A tyrosine on one of the target's helices offers a binder both an aromatic face and a hydroxyl group. The target is a DUF4325 domain-containing protein from Capnocytophaga, possibly just one domain of it, and the binder is an antibody Fv. All structures and changes in binding here come from prediction, not measurement.

Target: METKKQHLIVKNIIDSDLAVSSDDGKKVYQAIVEALRRENIVELDFQGITIVITAFLNMAIGKLYQDFKGDFLNLHLKLVNVDDKDKALFKMVATYAKEYFANQEAFEQAVEEIL

Starting antibody: VH: EVQLQQSGPELVKPGASVKMSCKASGYFFGLYYMHWVKQKPGQGLEWIGYIFPFNGDTKYNEKFKGKATLTSDKSSSTAYMELSSLTSEDSAVYYCARGEVFDYWGQGTLVTVSA VL: DIVMTQSPATLSVTPGDRVSLSCRASQSISKYLHWYRQKSHESPRLLIKYAKLLSSGIPSRFSGSGSGSDFTLSINSVEPEDVGVYYCQNFVDMIVTFGSGTKLEIK

Predicted starting complex, target first:
Amino acid sequence: METKKQHLIVKNIIDSDLAVSSDDGKKVYQAIVEALRRENIVELDFQGITIVITAFLNMAIGKLYQDFKGDFLNLHLKLVNVDDKDKALFKMVATYAKEYFANQEAFEQAVEEIL
Amino acid sequence: EVQLQQSGPELVKPGASVKMSCKASGYFFGLYYMHWVKQKPGQGLEWIGYIFPFNGDTKYNEKFKGKATLTSDKSSSTAYMELSSLTSEDSAVYYCARGEVFDYWGQGTLVTVSA
Amino acid sequence: DIVMTQSPATLSVTPGDRVSLSCRASQSISKYLHWYRQKSHESPRLLIKYAKLLSSGIPSRFSGSGSGSDFTLSINSVEPEDVGVYYCQNFVDMIVTFGSGTKLEIK
């Protein structure tokens, strides 16, 4: 079976150059999830986006770590055309979300072992 | 649903300190700035500072350096503000608000400084 | 050290009027200007972000315009629930500044 590559343009999904709302973040999240559940490689393209803030990124990207393992996302989700000024914010969102959901899994597993 | 629940009203004496809390739910607490805003009765909004809970980074309005101390606890999703050396000028409602734009605000904590 | 100047300080109107509230920054803040309304005994509420984007759930009678240093909030047909104090705010270079506010009243 050949793995397909799906190119998602954020500006087209949210119909704006401003990635500044959780609602728009949800639209992007849903598009990514649909593609990843088909086991496609997703190229998420930030061309034409002029402002990105945590309200958007936490919903669009951070929430993915609730549904998918970090290793899977590293292999199947590629971010392209991220402005240099925003790269640190993207790294922080991914790092925090990975840690947050990994800690939740460890706690839930520990509780199950005791019970 | 995003909620910011602040601690209850405080009646304190001049010269004392007070520590109030802002408990967050419904979002990734660590990846949003948490701002604090002062409003004296019948007056406008005055920014105190922020904390970024992911790394503990803080920034203060110069007027509040030495007066306010901002902290957070990621494990409880709670931001704190301590006001020291209270005077009648500190009597106000204090709000927490999240994000690069303040899309959600707490309900406010009333502080009354009275002999 | 950006100063935000709002005018007028108070605006008394009749329901149905079109109103404009002004916010001027002491230096260019590009489009990093946000508007809030605070009703009596309530927390402020975000109305408009980045000069012109309506926040979720805000009625379309609200609009924002401007860039650089001169910004306007418009209400094309004022309703009684629009009473309150309107604040502009910027968040530039990790510093937050609020305007002094415009109080909107019904005659």

Numbering is sequential along each chain. Initially, the heavy chain meets that tyrosine, target Tyr96, and a nearby helix bearing Thr54 and Asn58. The light chain meets target loop residues Leu18, Val20 and Ile51. Each round mutates the incumbent, the best design so far, and only an improvement is carried forward.

## Round 1

What do heavy-chain Phe52Leu + Phe54Tyr + light-chain Lys52Tyr do? Predicted binding is improved, and all three are kept.

Heavy-chain Tyr54 stays against target Tyr96, and its hydroxyl allows a new hydrogen bond to target Glu99. Both mutated heavy-chain positions lose target Met92, with Leu52 only grazing Tyr96. Light-chain Tyr52 lies against target Leu18, where lysine had no lasting contact. Either tyrosine could explain the gain.

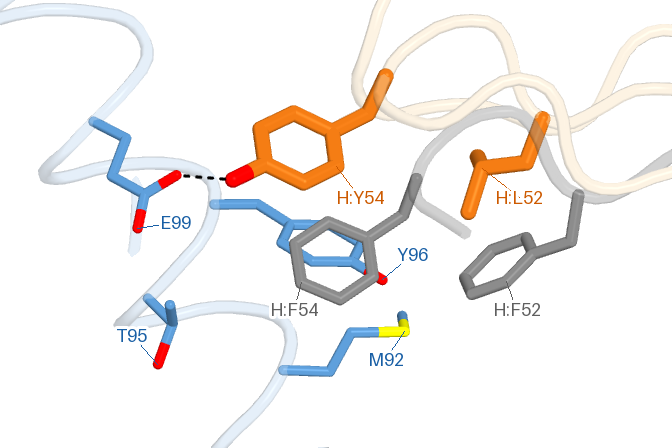
Heavy-chain Phe54Tyr + Phe52Leu, old side chains gray and new ones orange, with target Met92, Tyr96 and Glu99 in blue. Each close-up shows one of several predicted models, with close polar atoms joined by dashes; the discussion ignores those that don't recur across predictions.

## Round 2

How does the design fare with heavy-chain Tyr54Met + Asn55Met + Glu100Ile? Predicted binding is greatly reduced.

No reliable complex emerges, so only the old contacts can guide us. Heavy-chain Tyr54 hydrogen-bonds to target Glu99, Asn55 to target Tyr96, and Glu100 to the backbone and side chain of target Thr54. The nonpolar replacements probably cannot sustain these bonds.

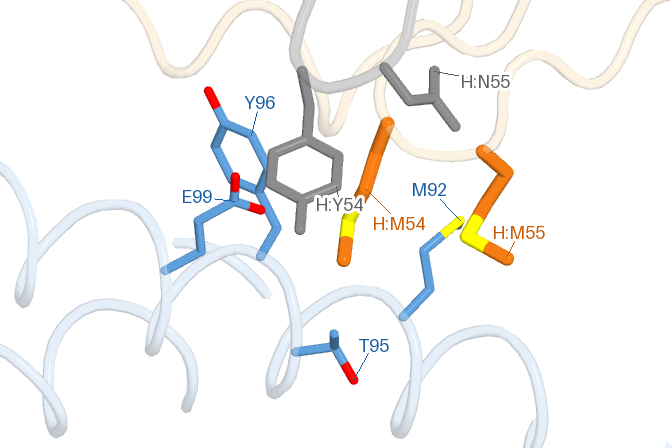
Heavy-chain Tyr54Met + Asn55Met beside target Met92, Tyr96 and Glu99.

## Round 3

What follows from heavy-chain Phe28Ile + light-chain Tyr50Asn + Leu53Tyr? Predicted binding is reduced.

Heavy-chain Ile28 keeps target Tyr100 and Phe101 and adds Tyr96. Light-chain Tyr53 gains hydrogen bonds to target Ser21 and Asp24, and further contacts appear elsewhere. However, light-chain Asn50 loses target Val20 and Ile53, touching Leu18 and Ile51. Removing a ring from this hydrophobic patch may cost more than the new bonds repay.

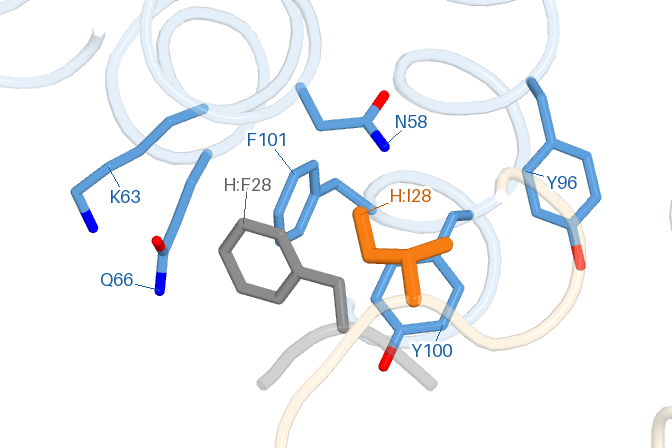
Heavy-chain Phe28Ile near target Tyr96, Tyr100 and Phe101.

## Round 4

Do heavy-chain Phe28Trp + Asn55Asp + light-chain Lys49Arg make a difference? Predicted binding is essentially unchanged.

Heavy-chain Trp28 keeps target Phe101 but trades Tyr100 for Asn58, Gly62 and Lys63. Heavy-chain Asp55, shaped like asparagine, retains the hydrogen bond to target Tyr96. Light-chain Arg49 bonds to the backbone of target Val20, which lysine only brushes in the incumbent. These look like even exchanges.

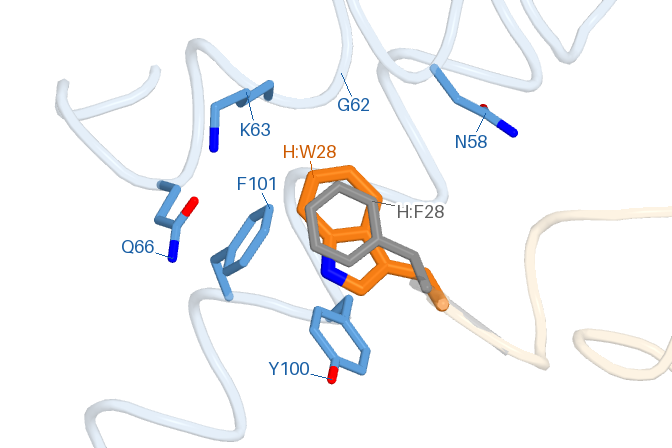
Heavy-chain Phe28Trp among target Asn58, Gly62, Lys63 and Phe101.

## Round 5

What happens with heavy-chain Leu52Ile + Tyr54Arg + Asn55Leu? The result is a large reduction in predicted binding.

The antibody cannot be placed with confidence. Arginine could in principle pair with target Glu99, but it removes the heavy-chain Tyr54 ring from target Tyr96, while Leu55 cannot reproduce asparagine's bond to that same residue. Those losses seem likelier causes than the swap at lightly engaged heavy-chain position 52.

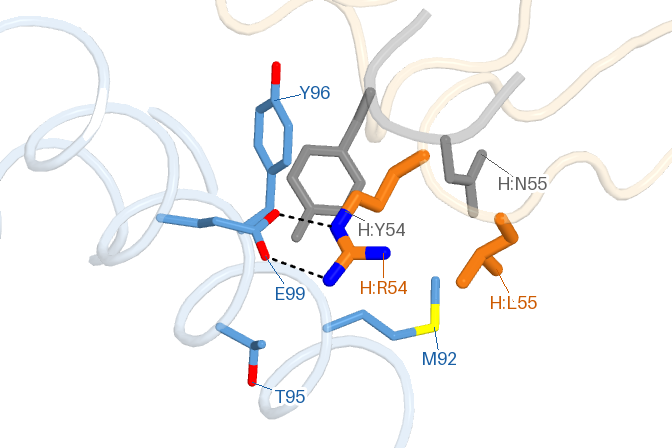
Heavy-chain Tyr54Arg + Asn55Leu beside target Tyr96 and Glu99.

## Round 6

Where do heavy-chain Phe28Leu + light-chain Ser30Glu + Val92Leu lead? They leave predicted binding about the same.

Heavy-chain Leu28 holds target Tyr100 and Phe101 and adds Tyr96, suggesting that an aliphatic side chain can serve this aromatic cluster. Neither light-chain position engages the target steadily, before or after. Added contacts elsewhere, including heavy-chain Leu31 with target Val93, bring no net gain.

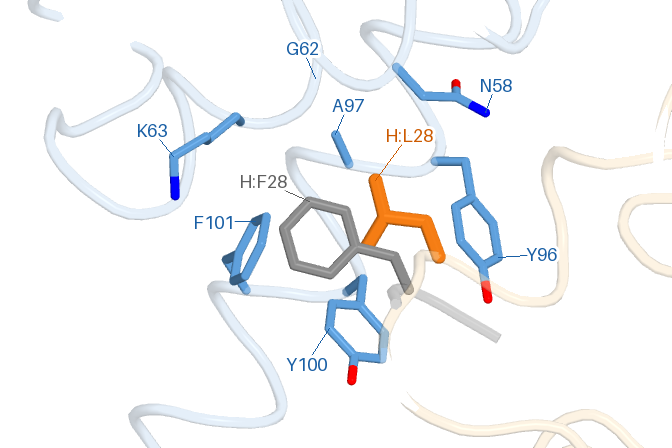
Heavy-chain Phe28Leu near target Tyr96, Tyr100 and Phe101.

## Round 7

What is the effect of heavy-chain Tyr33Gln + Glu100Phe? Predicted binding is sharply reduced.

The modelled complex becomes uncertain. Heavy-chain Tyr33 only skims target Thr54 and Met92, whereas Glu100 sits against target Ile53 and bonds to Thr54. That threonine begins a helix, where exposed backbone NH groups typically welcome a carboxylate. Phenylalanine offers no substitute, making it the likelier cause.

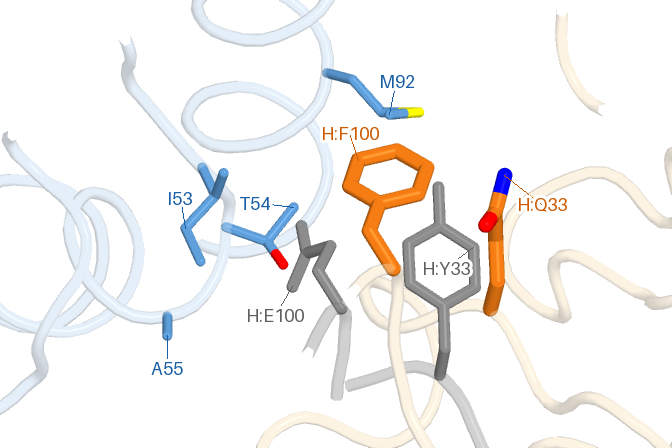
Heavy-chain Glu100Phe + Tyr33Gln around target Ile53, Thr54 and Met92.

## Round 8

How do heavy-chain Tyr54Asn + light-chain Tyr50Gly + Tyr52Lys compare with the incumbent? Predicted binding is much reduced.

No dependable arrangement is found. The mutations remove heavy-chain Tyr54 from target Tyr96 and Glu99, light-chain Tyr50 from target Val20, Ile51 and Ile53, and light-chain Tyr52 from target Leu18. Small or polar replacements presumably leave hydrophobic surface uncovered at both ends of the site.

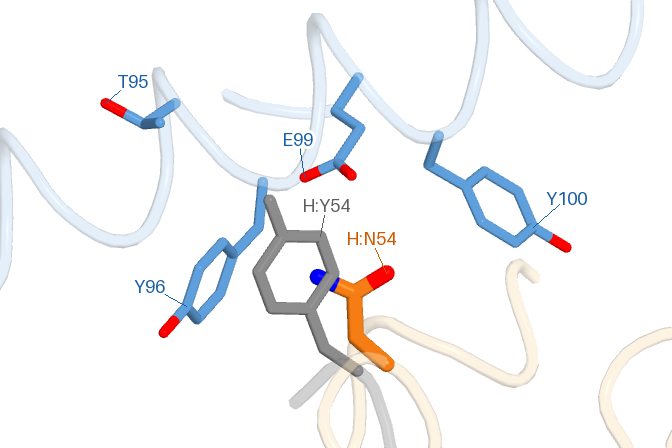
Heavy-chain Tyr54Asn near target Tyr96, Glu99 and Tyr100.

## Round 9

What comes of heavy-chain Tyr32Ile + Asn55Met + Glu100His? Together they reduce predicted binding severely.

The new contacts cannot be trusted. In the incumbent, heavy-chain Tyr32 rests on target Ala55 and Asn58, which the shorter isoleucine may not reach. Methionine forfeits asparagine's bond to target Tyr96, and histidine, though polar, lacks the negative charge that glutamate brings to target Thr54.

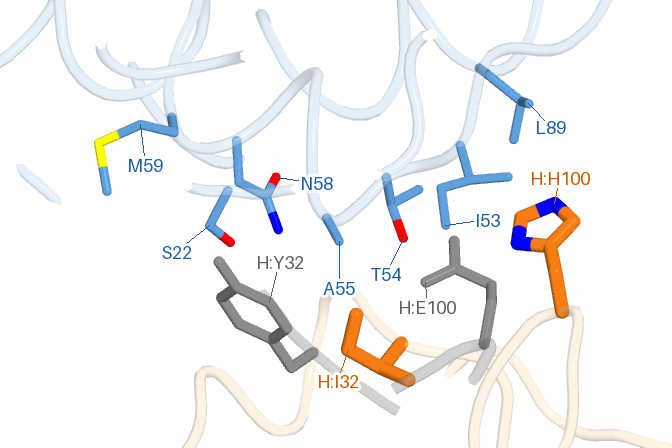
Heavy-chain Glu100His + Tyr32Ile near target Ile53, Thr54, Ala55 and Asn58.

## Round 10

Do heavy-chain Tyr54Ile + Glu100Met + light-chain Lys31Phe shift the prediction? Yes, predicted binding is greatly reduced.

No convincing complex forms in the model. Methionine has roughly glutamate's reach without the oxygens that bond to target Thr54, and isoleucine lacks the ring and hydroxyl that serve target Tyr96 and Glu99. Light-chain Lys31 has only a glancing contact with target Asp17, so its loss probably matters less.

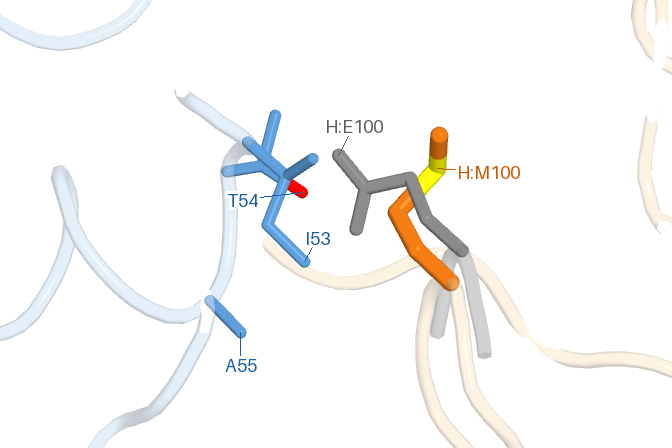
Heavy-chain Glu100Met beside target Ile53, Thr54 and Ala55.

## Round 11

What about heavy-chain Tyr33Phe + Glu100Gly? Again there is a steep reduction in predicted binding.

The antibody's placement is unresolved, but the pairing is informative. Heavy-chain position 33 loses only a hydroxyl from a residue that hardly meets the target, while glycine removes the entire side chain engaging target Ile53 and Thr54. This points to the missing glutamate, since crowding cannot explain a glycine's effect.

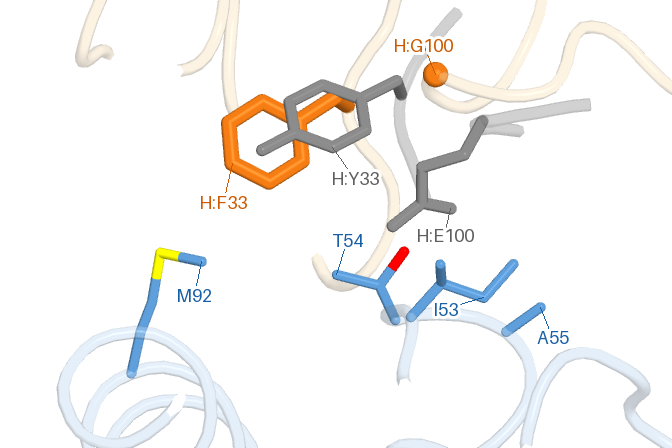
Heavy-chain Glu100Gly + Tyr33Phe around target Ile53, Thr54 and Met92.

## Round 12

How does the interface respond to heavy-chain Leu31Tyr + Tyr54Leu + Asn55Met? Predicted binding is strongly reduced.

The model settles on no reliable fit. Heavy-chain Leu31 lies against target Asn58 and Tyr96, with its backbone bonded to Asn58, and tyrosine may be too bulky there. The other mutations remove side-chain bonds to target Glu99 and Tyr96. All three touch Tyr96's surroundings, and their effects cannot be separated.

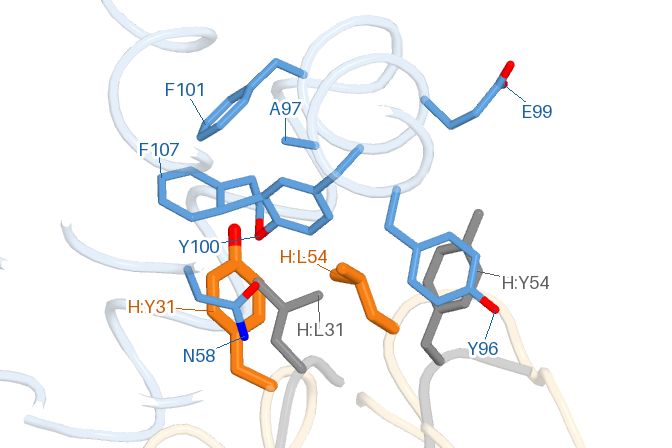
Heavy-chain Leu31Tyr + Tyr54Leu near target Asn58, Tyr96 and Glu99.

## Round 13

What do light-chain Tyr50Met + Leu53Phe bring? They leave predicted binding greatly reduced.

The binding geometry is left in doubt. Light-chain Tyr50 spans target Val20, Ile51 and Ile53, and Leu53 touches target Leu18. Both replacements are hydrophobic, so shape seems to matter: flexible methionine may not cover what a flat ring does, though phenylalanine could contribute to the loss.

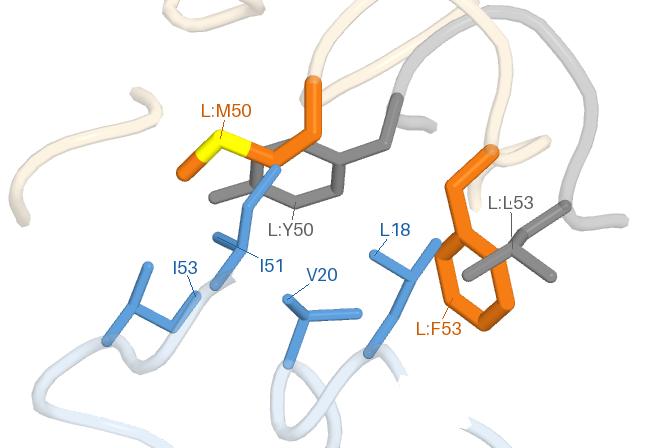
Light-chain Tyr50Met + Leu53Phe near target Leu18, Val20, Ile51 and Ile53.

## Round 14

What changes with light-chain Phe91Thr + Val92Leu? Predicted binding is improved, giving a new incumbent.

Neither position has a lasting target contact, before or after. Elsewhere, heavy-chain Leu31 gains target Val93, and light-chain Lys49 bonds to the backbone of target Val20. The loops may settle differently, but both contacts have appeared in rounds without improvement, so they do not explain the gain.

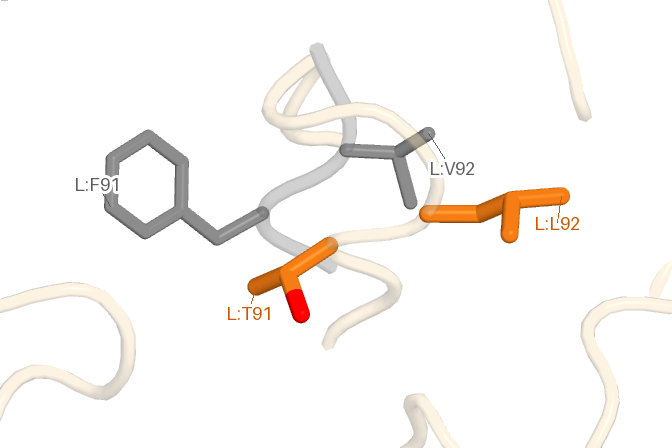
Light-chain Phe91Thr + Val92Leu, with no target residue close enough to draw.

## Round 15

How do heavy-chain Tyr32Val + light-chain Tyr50Arg perform? The reduction in predicted binding is large.

No trustworthy complex results. Valine is probably too short to replace the ring against target Ala55 and Asn58, and arginine brings a charge to hydrophobic target Val20, Ile51 and Ile53. Either could be responsible.

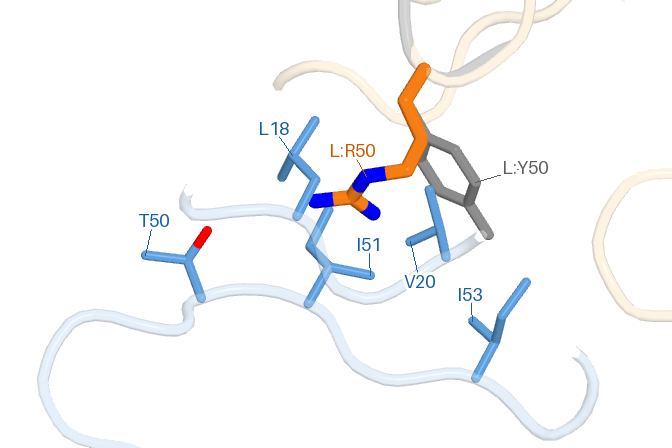
Light-chain Tyr50Arg, laid onto the earlier design's pose, near target Val20, Ile51 and Ile53.

## Round 16

What results from heavy-chain Phe28Leu + Gly30Pro + light-chain Ile95Thr? Predicted binding is greatly improved, and all three carry forward.

Heavy-chain Leu28 keeps target Tyr96 and Tyr100 but gives up Asn58 and Phe101. Heavy-chain Pro30 rests against target Tyr96, replacing glycine's backbone hydrogen bond. Light-chain position 95 still has no steady target contact. Proline suits an aromatic face and may stiffen the loop. Since Phe28Leu brought no gain in round 6's combination, proline is a plausible contributor, though it is not tested alone.

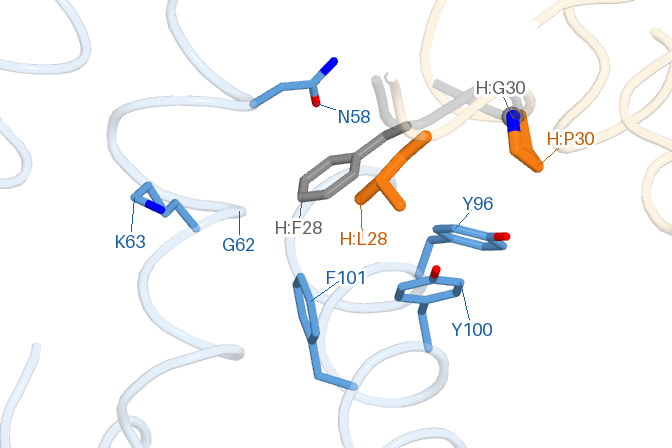
Heavy-chain Phe28Leu + Gly30Pro beside target Tyr96, Tyr100 and Phe101.

## Round 17

What do heavy-chain Leu52Thr + Glu100Trp + light-chain Ser56Arg yield? Predicted binding is heavily reduced.

The complex cannot be modelled reliably. Heavy-chain Leu52 now contacts target Met92, which threonine would probably cover less well, and tryptophan cannot mimic the carboxylate at target Thr54. Light-chain Ser56 only grazes target Asp23, and any attraction arginine adds there evidently fails to compensate.

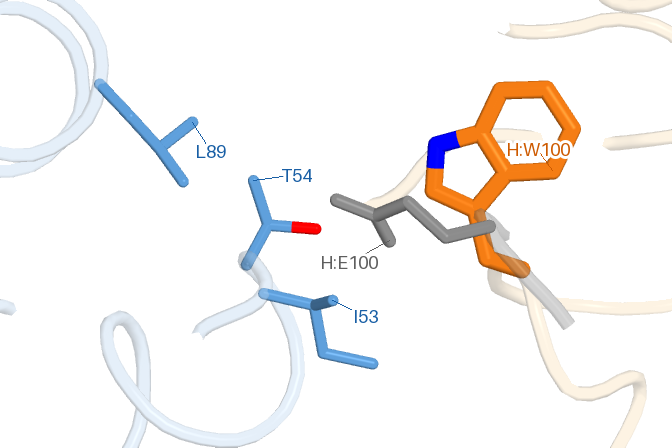
Heavy-chain Glu100Trp near target Ile53, Thr54 and Leu89.

## Round 18

Do light-chain Ile29Val + Leu54Arg + Ser55Asp alter anything? Predicted binding is effectively unchanged.

None of these positions holds a steady target contact in either design, which probably explains why even new charges are tolerated.

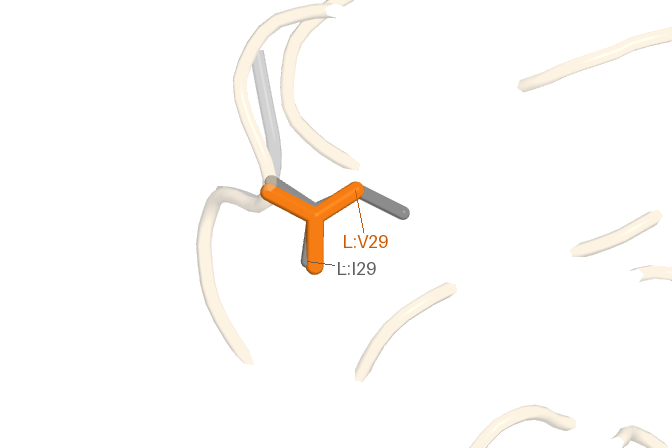
Light-chain Ile29Val, with no target residue within drawing range.

## What the target wants

The best design comes from round 16, with a confidently modelled interface and predicted binding greatly improved over the start. It carries heavy-chain Phe28Leu + Gly30Pro + Phe52Leu + Phe54Tyr and light-chain Lys52Tyr + Phe91Thr + Val92Leu + Ile95Thr.

Final antibody: VH: EVQLQQSGPELVKPGASVKMSCKASGYLFPLYYMHWVKQKPGQGLEWIGYILPYNGDTKYNEKFKGKATLTSDKSSSTAYMELSSLTSEDSAVYYCARGEVFDYWGQGTLVTVSA VL: DIVMTQSPATLSVTPGDRVSLSCRASQSISKYLHWYRQKSHESPRLLIKYAYLLSSGIPSRFSGSGSGSDFTLSINSVEPEDVGVYYCQNTLDMTVTFGSGTKLEIK

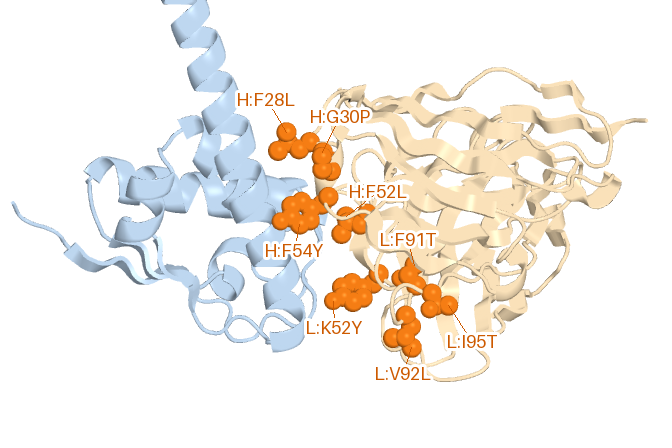
The final complex, target pale blue and antibody pale orange, with side chains that differ from the start as orange spheres.

The predictions favor surrounding target Tyr96 and neighboring Met92, Val93 and Tyr100 with nonpolar side chains and rings: heavy-chain Leu28, Pro30, Leu31, Leu52 and Tyr54. Position 28 accommodates several hydrophobic residues, whereas every nonaromatic replacement at 54 accompanies a large loss. The Tyr54 bond to target Glu99 is absent from the final model, so the ring may matter more. Heavy-chain position 55 fares best as asparagine or aspartate.

At target Thr54, they favor the carboxylate of heavy-chain Glu100, with heavy-chain Tyr32 nearby on target Ala55 and hydrogen-bonded to Asn58. On the loops, they favor light-chain Tyr50 across target Val20, Ile51 and Ile53, light-chain Tyr32 against Ile51, light-chain Tyr52 and Leu53 against Leu18, and light-chain Lys49 bonded to Val20's backbone.

The changes to avoid are removing heavy-chain Glu100, stripping the rings from heavy-chain Tyr32 or Tyr54 or light-chain Tyr50, and making heavy-chain position 55 nonpolar. Because mutations always come in groups, these preferences are inferences from recurring patterns in the predictions.